# Mutating a minibinder against a Proteus mirabilis metallopeptidase domain

The site poses a problem of mixed chemistry. Its β-strands display nonpolar and aromatic side chains, while the surrounding loops are rich in charge. A binder has to cover the former and pair with exposed backbone without stranding polar groups away from water.

The target is an M10 family metallopeptidase C-terminal domain-containing protein from Proteus mirabilis, possibly just one domain of it. All structures and all effects of mutation described here come from computation, not measurement.

Target sequence: MGNDVLYGDDGDDMLIDYYGANMLDGGKGNDRICVASMDRGLPGRNIIQGGEGDDEIYLGTGTHRITGGQGNDTFNFFCYESVESNSFIWDFEKNKDKITLITRDYRKIDITKMKKVDKLSGSKNEFSLNYNKPANKTIIDVSTSSNDDNTIVHIEIVGIFNHDELFAI

Starting binder, 79 residues: QNYRFTEPFEVDGKKAVMEVEAESDNEDDWLLLKKELIRIVKNPELNEKELFIALVRAADYFMKEFPSFEGIHIKVKIQ

Modelled complex:
């Protein structure tokens, strides 16, 4: 099951993959996709396409290159101890797409109760929102554990988006 | 070894099919996974979102607790 490719095609599909480097494509329909890759010795590398429709994409440990596609897409990032991820979203659409941070139990994390910082300090329950304007990128970092574990959820998004455009309240 | 099975079921009154593939060197561990996934999709009390979460949790549990698994993927098509 090395470099698996998983296609949903038409219809509302569920794609769940716990294996190394993967490519997943929801296709048409409102799809639910979960990728948490644990390539032995290295985090997995995943290419994920939501496709057409309103898709829900759940992202665990690994490196993820994500295209939401057409429709209102939700990118759900697991944020708990041991999760370490680097994600890149190519096509985030203001007023259509949203980002959520979620617990191990699939509960939405209330970002207003987290400490917003300019630079992560190594304390848990911090996040930063920064911009690389020359590169046209929004950068989100979330600290999910104490500094000794140093686990970070890192999200880069093409485009410049403010807090309310990303985390739709 | 690569194990696979397909299980038809219904969710929210719609026909559905679950396709499972797993890589494992322990057939008993595979059979436990298969049994649990069938139990989940045959539970009439789960809606589509609850079903998705239950399947993800099962895959996560088996990957974490049974070292014999190299990978698990699940595809559900809902008609």
């Amino acid at each position: 099951m090395g470099n698996d490719v998983l296609y949903g095609d038409d219809g509302d599909d569920m794609l769940i993959d716990y294996y190394g480097a993967n490519m997943l494509d929801g296709g048409k329909g409102n799809d639910r996709i979960c990728v948490a890759s644990m390539d032995r010795g290295l985090p997995g590398r995943n290419i994920i396409q939501g496709g057409e429709g309103d898709d829900e994409i759940y992202l665990g440990t690994g490196t993820h290159r994500i295209t939401g596609g057409q429709g209102n897409d939700t990118f759900n990032f697991f944020c708990y101890e041991s999760v370490e991820s680097n994600s890149f979203i190519w096509d985030f659409e203001k007023n259509k797409d949203k980002i959520t941070l979620i617990t191990r139990d699939y509960r939405k994390i209330d970002i207003t109760k987290m400490k917003k910082v300019d630079k992560l300090s190594g304390s848990k329950n911090e996040f930063s929102l920064n911009y690389n304007k020359p590169a046209n990128k929004t950068i989100i970092d979330v600290s999910t554990s104490s500094n000794d574990d140093n686990t970070i959820v890192h999200i880069e998004i093409v485009g410049i988006f403010n807090h309310d455009e990303l985390f739709a309240i | 070894q690569n194990y696979r099975f397909t299980e038809p079921f219904e969710v929210d009154g719609k026909k559905a099919v679950m396709e499972v593939e797993a890589e494992s060197d322990n057939e008993d561990d595979w059979l436990l996974l298969k049994k649990e996934l069938i139990r989940i999709v045959k539970n009439p009390e789960l809606n589509e979102k609850e079903l998705f979460i239950a399947l993800v949790r099962a895959a996560d549990y088996f990957m974490k607790e049974f070292p014999s698994f190299e990978g698990i993927h699940i595809k559900v098509k809902i008609q």

At the start, the binder's third strand pairs with the target's backbone at Met14, Ile16 and Tyr18, and its second helix lies across the neighboring side chains. Each mutant is compared with the parent, meaning the best design so far.

## P67S

Binder Pro67, in a loop, only grazes target Arg40. Serine leaves predicted binding about the same, and the parent stays. Ser67 makes no lasting contact, so this position probably contributes little.

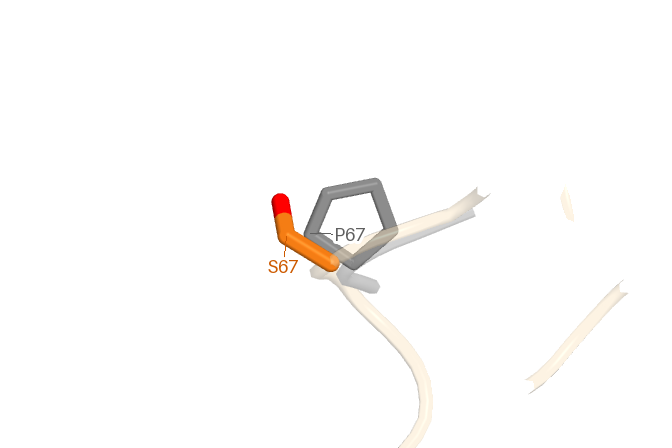
P67S, with no target residue near enough to draw; close-ups show the old side chain in gray, the new one in orange and target residues in blue. Dashes in these pictures mark polar contacts in a single prediction; the text follows the consensus of the predictions, so the two can differ.

## D60P

Binder Asp60, in the second helix, rests against target Tyr18. Proline is predicted to destabilize the complex and is dropped. Pro60 touches target Tyr18 and Met38, and binder Val56 gains a backbone hydrogen bond to Tyr18, but binder Met63 loses its packing on that ring. Proline lacks the amide hydrogen a helix needs, so local distortion is a likely cause.

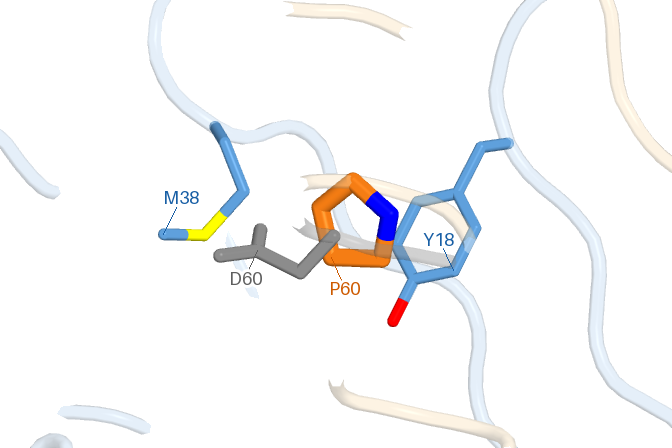
D60P with target Tyr18 and Met38.

## N2E/A22L/I53M

In the binder, Asn2 brushes target Met1, Ala22 has no steady contact, and helical Ile53 lies against target Tyr106. Predicted binding hardly moves, so the parent is retained. Glu2 and Leu22 make no steady contacts, and binder His73 loses touch with target Asp4 and Asp17. Met53 still meets Tyr106, suggesting that one nonpolar chain can stand in for another there.

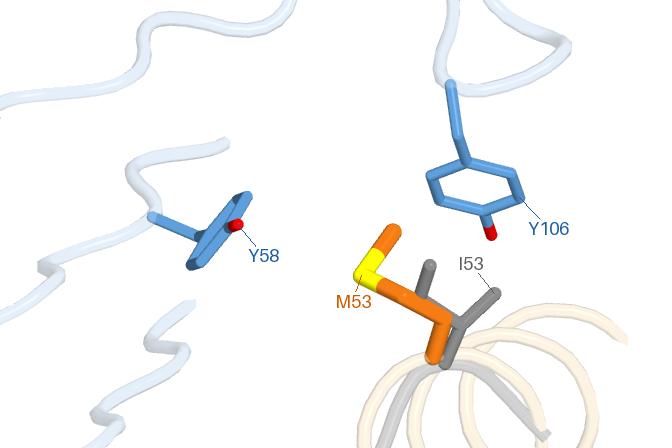
I53M with target Tyr58 and Tyr106.

## E21D/F52D/E70R

Binder Glu21 has no steady partner, and Glu70 skims target Tyr18 and Tyr19. Phe52, in the helix, nestles among target Met14, Ile16, Arg32, Ile33, Cys34 and Tyr58. This mutant is predicted to impair binding severely and is discarded. It yields no reliable bound arrangement from which to read contacts. A charge in the ring's largely nonpolar seat is the likeliest cause, though the mutations are not separated.

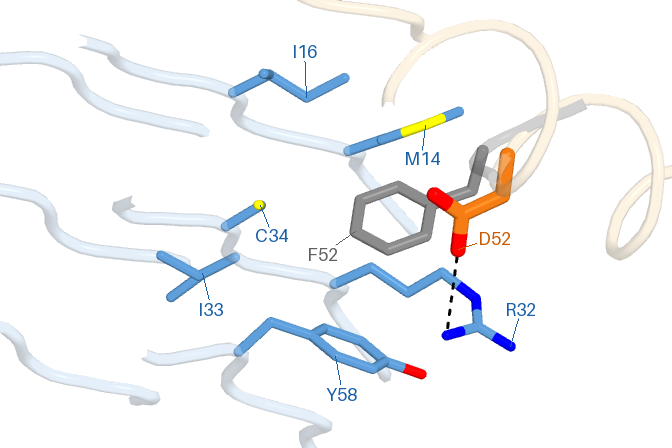
F52D with target Met14, Ile16, Arg32, Ile33, Cys34 and Tyr58.

## K49M/F52N/R57N

Along with Phe52, this mutant replaces binder Lys49, which lightly touches target Arg32, Glu56 and Tyr58, and binder Arg57, which forms a salt bridge with target Asp105 and leans on Tyr106. Predicted binding is much weaker, and the parent stands. Met49 packs against Arg32, but Asn52 keeps only Met14 and Arg32, and Asn57 has no steady partner. Lost coverage of the nonpolar patch probably accounts for much of the decline.

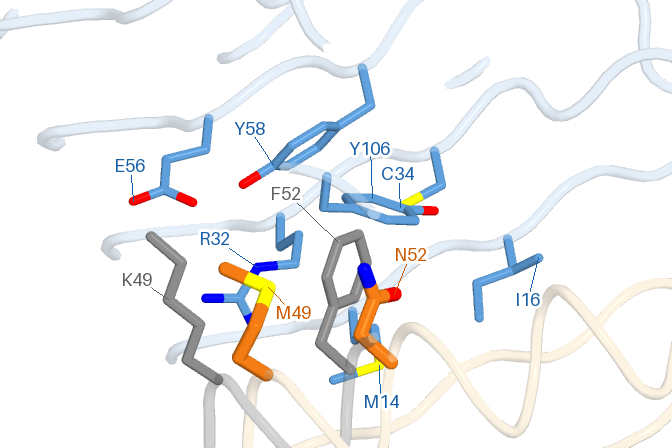
F52N and K49M with target residues including Met14, Ile16, Arg32 and Tyr58.

## H73Q

Binder His73, on the pairing strand, contacts target Met1, Asp4, Leu6 and Asp17. Glutamine is predicted to stabilize the complex, and this mutant becomes the parent. Gln73 stays against Met1 and Asp17 and now hydrogen-bonds to Asp17, while binder Lys75 picks up Leu6. A flexible amide may reach the carboxylate at a better angle than the ring allows.

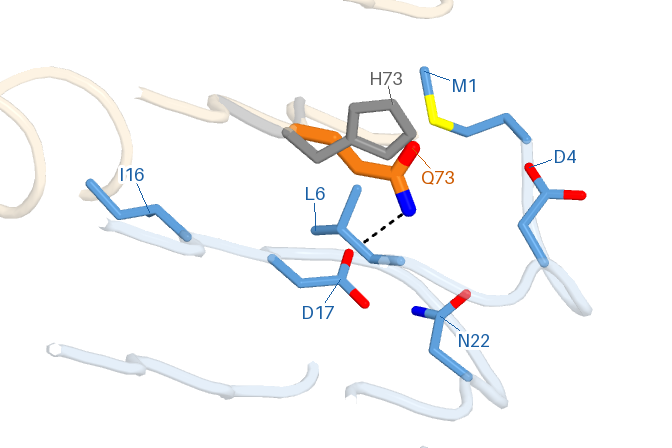
H73Q with target residues including Met1, Asp4, Leu6 and Asp17.

## V76N

Binder Val76 pairs with the backbone of target Met14 and packs on its side chain. With asparagine, predicted binding is weaker, so valine stays. Both interactions persist, and binder Ile78 even gains a backbone hydrogen bond with target Asp12, so the contacts do not explain the loss. Asparagine may be too polar beside methionine, and it suits strands less well than valine.

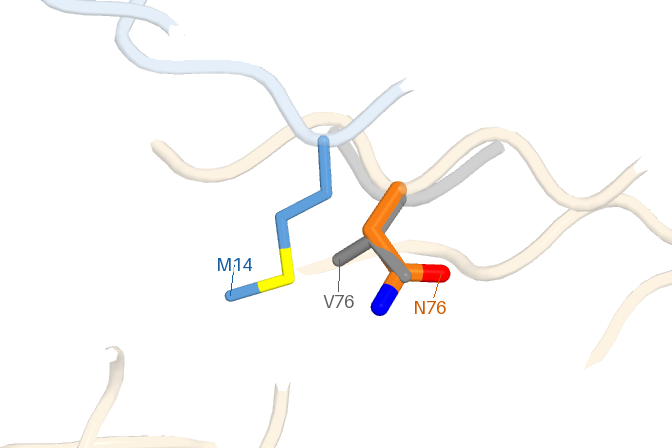
V76N with target Met14.

## F52Y/K64T/I74V

Phe52 changes here together with binder Lys64, whose backbone hydrogen-bonds to target Arg40 and whose charge sits near Arg104, and binder Ile74, which pairs with and packs on target Ile16. The combination is predicted to destabilize the complex greatly and is rejected. Tyr52 misses target Ile33 and Cys34, Thr64 has no steady contact, and binder Leu55 leaves Ile16. Val74 keeps its contacts, and binder Asp60 gains a salt bridge with Arg104. The added hydroxyl and shorter valine may both loosen the nonpolar packing.

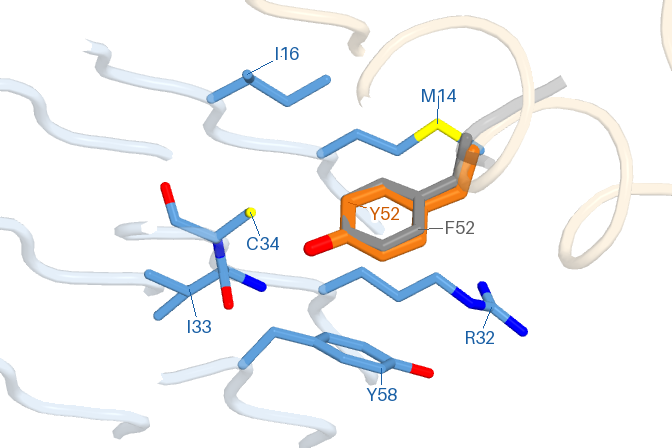
F52Y with target Met14, Ile16, Arg32, Ile33, Cys34 and Tyr58.

## R57Y/M63I/P67E

Binder Arg57 engages target Asp105 and Tyr106, Met63 touches target Tyr18 and Met38 and bonds to Arg40 through its backbone, and Pro67 grazes Arg40. Predicted binding is essentially unchanged, and the parent is kept. Tyr57 has no steady contact, Ile63 preserves the packing but not the hydrogen bond, and Glu67 remains marginal. The salt bridge appears dispensable, perhaps because water competes for it.

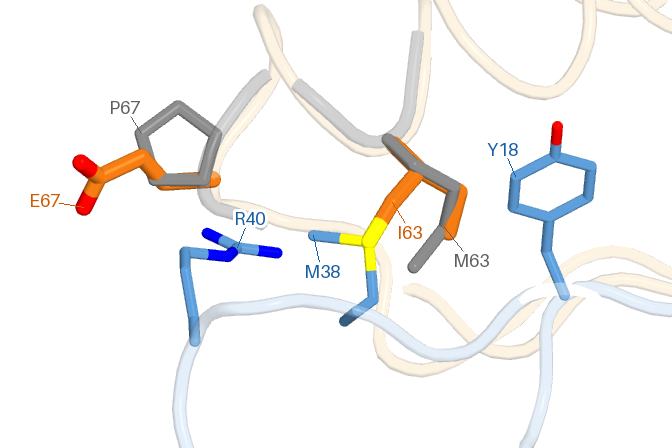
M63I and P67E with target Tyr18, Met38 and Arg40.

## E23D/E48Q/K49E

Binder Glu23, on the second strand, touches target Met1 and hydrogen-bonds to Tyr19. Binder Glu48 and Lys49 now make only glancing contacts around target Arg32. The mutations are predicted neither to improve nor to impair binding appreciably, and are not adopted. Asp23 packs on Tyr19 and bonds to it through the backbone, while Gln48 and Glu49 stay peripheral. Charge at this end of the helix seems to matter little.

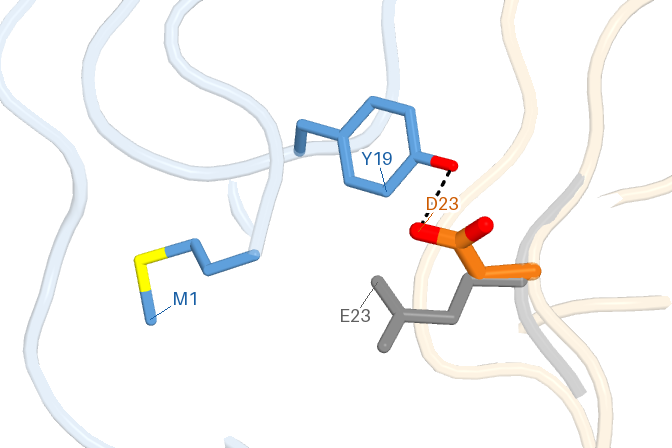
E23D with target Met1 and Tyr19.

## E23D

Here only binder Glu23, the neighbor of target Met1 and Tyr19, is shortened. Predicted binding again holds level, and glutamate stays. Asp23 gives up Met1 but hydrogen-bonds to Tyr19 and packs against it, apparently an even trade.

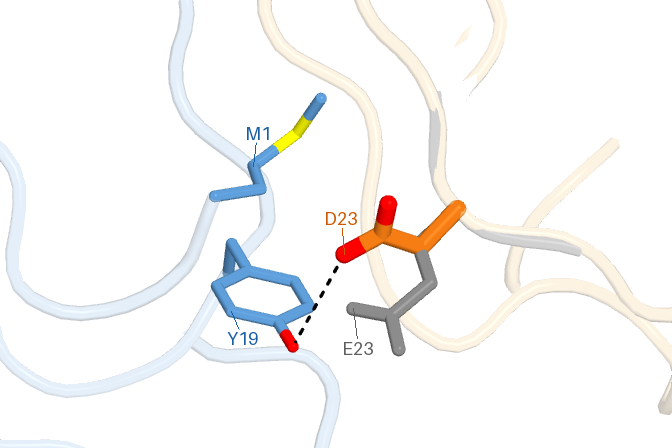
E23D alone, with target Met1 and Tyr19.

## E23N/V56L/P67A

Binder Glu23 contacts target Met1 and Tyr19, and Pro67 skims Arg40. Binder Val56 sits mid-helix against target Ile16, Tyr18, Cys34 and Tyr106. The set is predicted to impair binding and is left behind. Asn23 loses the Tyr19 bond, and Ala67 has no steady contact. Leu56 keeps valine's partners, but binder Leu55 comes off Ile16 and the Arg57 salt bridge breaks. The larger side chain may prop the helix away, although the lost hydrogen bond could also contribute.

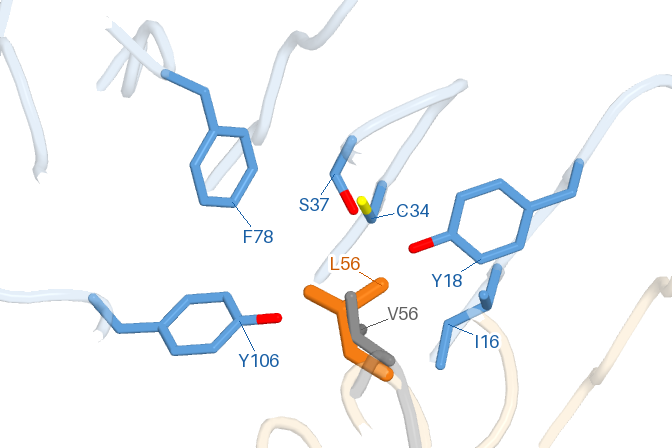
V56L with target residues including Ile16, Tyr18, Cys34 and Tyr106.

## F52E/D60V/Q73N

This mutant alters binder Phe52 in its nonpolar seat, Asp60 beside target Tyr18, and Gln73, which bonds to target Asp17. Predicted binding is far weaker, and the parent is unchanged. No trustworthy bound structure emerges. Burying a carboxylate at position 52 is probably costly, and the shorter Asn73 may fall short of Asp17, but the effects cannot be disentangled.

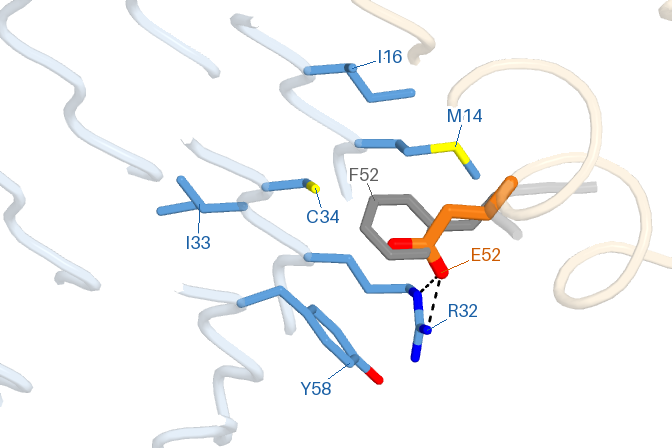
F52E with target Met14, Ile16, Arg32, Ile33, Cys34 and Tyr58.

## L51F

Binder Leu51, in the helix, packs against target Met14. Phenylalanine is predicted to destabilize the complex, so leucine remains. Despite its size, Phe51 scarcely reaches Met14, and a new contact between binder Glu21 and target Met1 does not compensate. The rigid ring probably cannot settle where leucine fits.

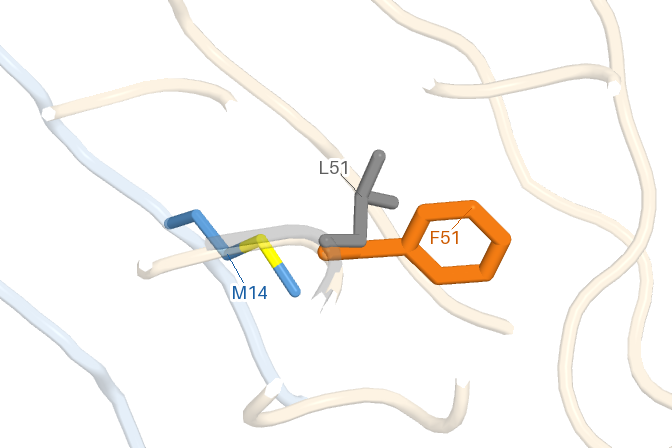
L51F with target Met14.

## V76F

Binder Val76 meets the same target Met14 from the pairing strand. Predicted binding is much weaker with phenylalanine, which is rejected. Phe76 keeps the pairing and packing, but binder Leu51 and Leu55 lose target Met14 and Ile16 respectively, and binder Glu23 loses its bond to target Tyr19. The ring likely crowds the helix off the surface. Taken with V76N, this suggests the position needs to be both small and nonpolar.

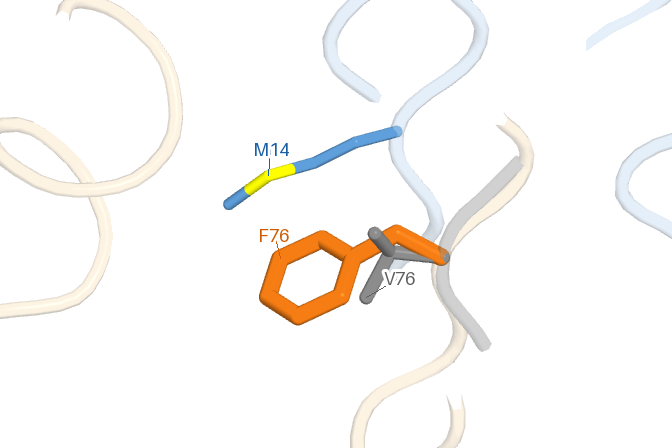
V76F with target Met14.

## E48Q/I53F/K75V

Binder Glu48 brushes target Met14 and Arg32, and Ile53 rests on target Tyr106. Binder Lys75 lies over target Leu6 and Leu15 and hydrogen-bonds to the backbone of Tyr7. Together the mutations are predicted to improve binding, and all are carried into the new parent.

Gln48 stays peripheral, Phe53 reaches target Tyr58 as well as Tyr106, and Val75 keeps both leucines without the hydrogen bond. Elsewhere, binder Glu21 bonds to target Asn3 and binder Phe69 to target Arg40, while the Arg57 salt bridge disappears. Broader aromatic packing and a strand-favoring nonpolar residue over the leucines are plausible reasons, but neither is tested alone.

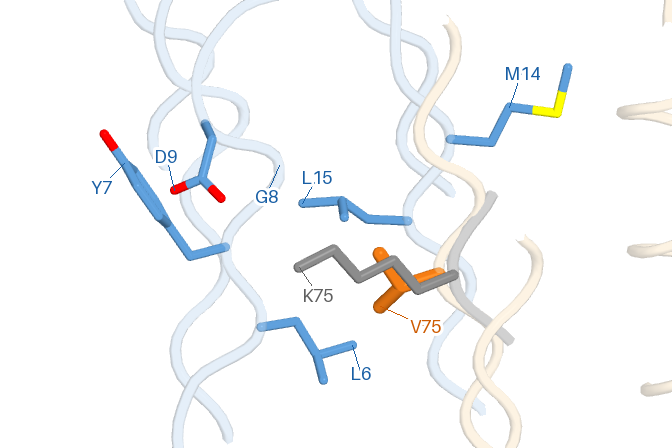
K75V with target residues including Leu6, Tyr7 and Leu15.

## F52Y/L55F/V75L

Binder Phe52 occupies its usual seat, Leu55 touches target Ile16, and Val75 covers target Leu6 and Leu15. The mutant is predicted to impair binding sharply and is not kept. Tyr52 loses target Ile33, Phe55 adds Met14, and Leu75 loses Leu6. The hydrogen bonds from binder Glu21 and Gln73 to target Asn3 also vanish. Extra bulk may overfill the interface. Both mutants carrying Tyr52 fare badly, though each has other mutations too.

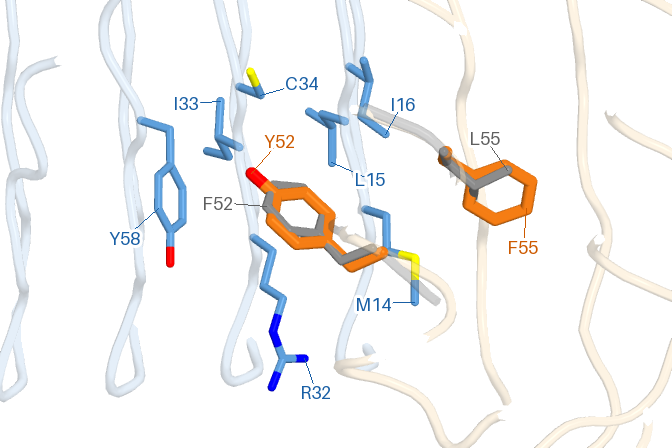
F52Y and L55F with target residues including Met14, Ile16, Cys34 and Tyr58.

## The design with E48Q/I53F/H73Q/K75V

The best design overall combines H73Q with E48Q/I53F/K75V. Its predicted binding is far stronger than that of the starting binder, and its interface is modelled with confidence.

Final sequence: QNYRFTEPFEVDGKKAVMEVEAESDNEDDWLLLKKELIRIVKNPELNQKELFFALVRAADYFMKEFPSFEGIQIVVKIQ

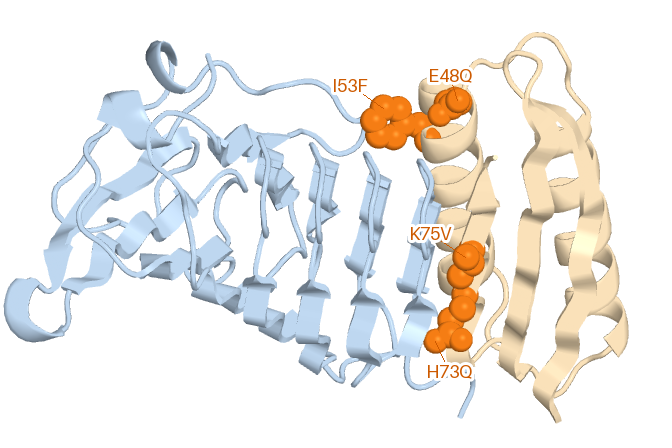
The whole final complex, with the target in pale blue, the binder in pale orange and side chains that differ from the start as orange spheres.

## What this target wants from a binder

The predictions favor a strand and a helix closing together over the target's nonpolar patch. Binder Ile72, Ile74 and Val76 pair with the backbone of target Tyr18, Ile16 and Met14. On that strand, position 76 does best with a small nonpolar side chain, and position 73 with glutamine, which can hydrogen-bond to target Asp17. Valine at 75 suits the target's Leu6 and Leu15, though its benefit is seen only in combination.

On the helix, the predictions favor phenylalanine at 52, seated among target Met14, Ile16, Cys34 and Tyr58 and flanked by the aliphatic Leu51, Leu55 and Val56. Every mutant replacing that ring is predicted to bind far more weakly, although none changes it alone. Phe53, against target Tyr58 and Tyr106, is also part of the best combination. Binder positions 48, 49, 57 and 67 appear more tolerant, and position 23 accepts either acidic residue.

The predictions argue against polar or charged groups at 52 and 76, proline within the helix, and extra bulk at 51 and 76, and probably at 55 and 56. A close fit over the nonpolar patch appears to count for more than salt bridges at its rim.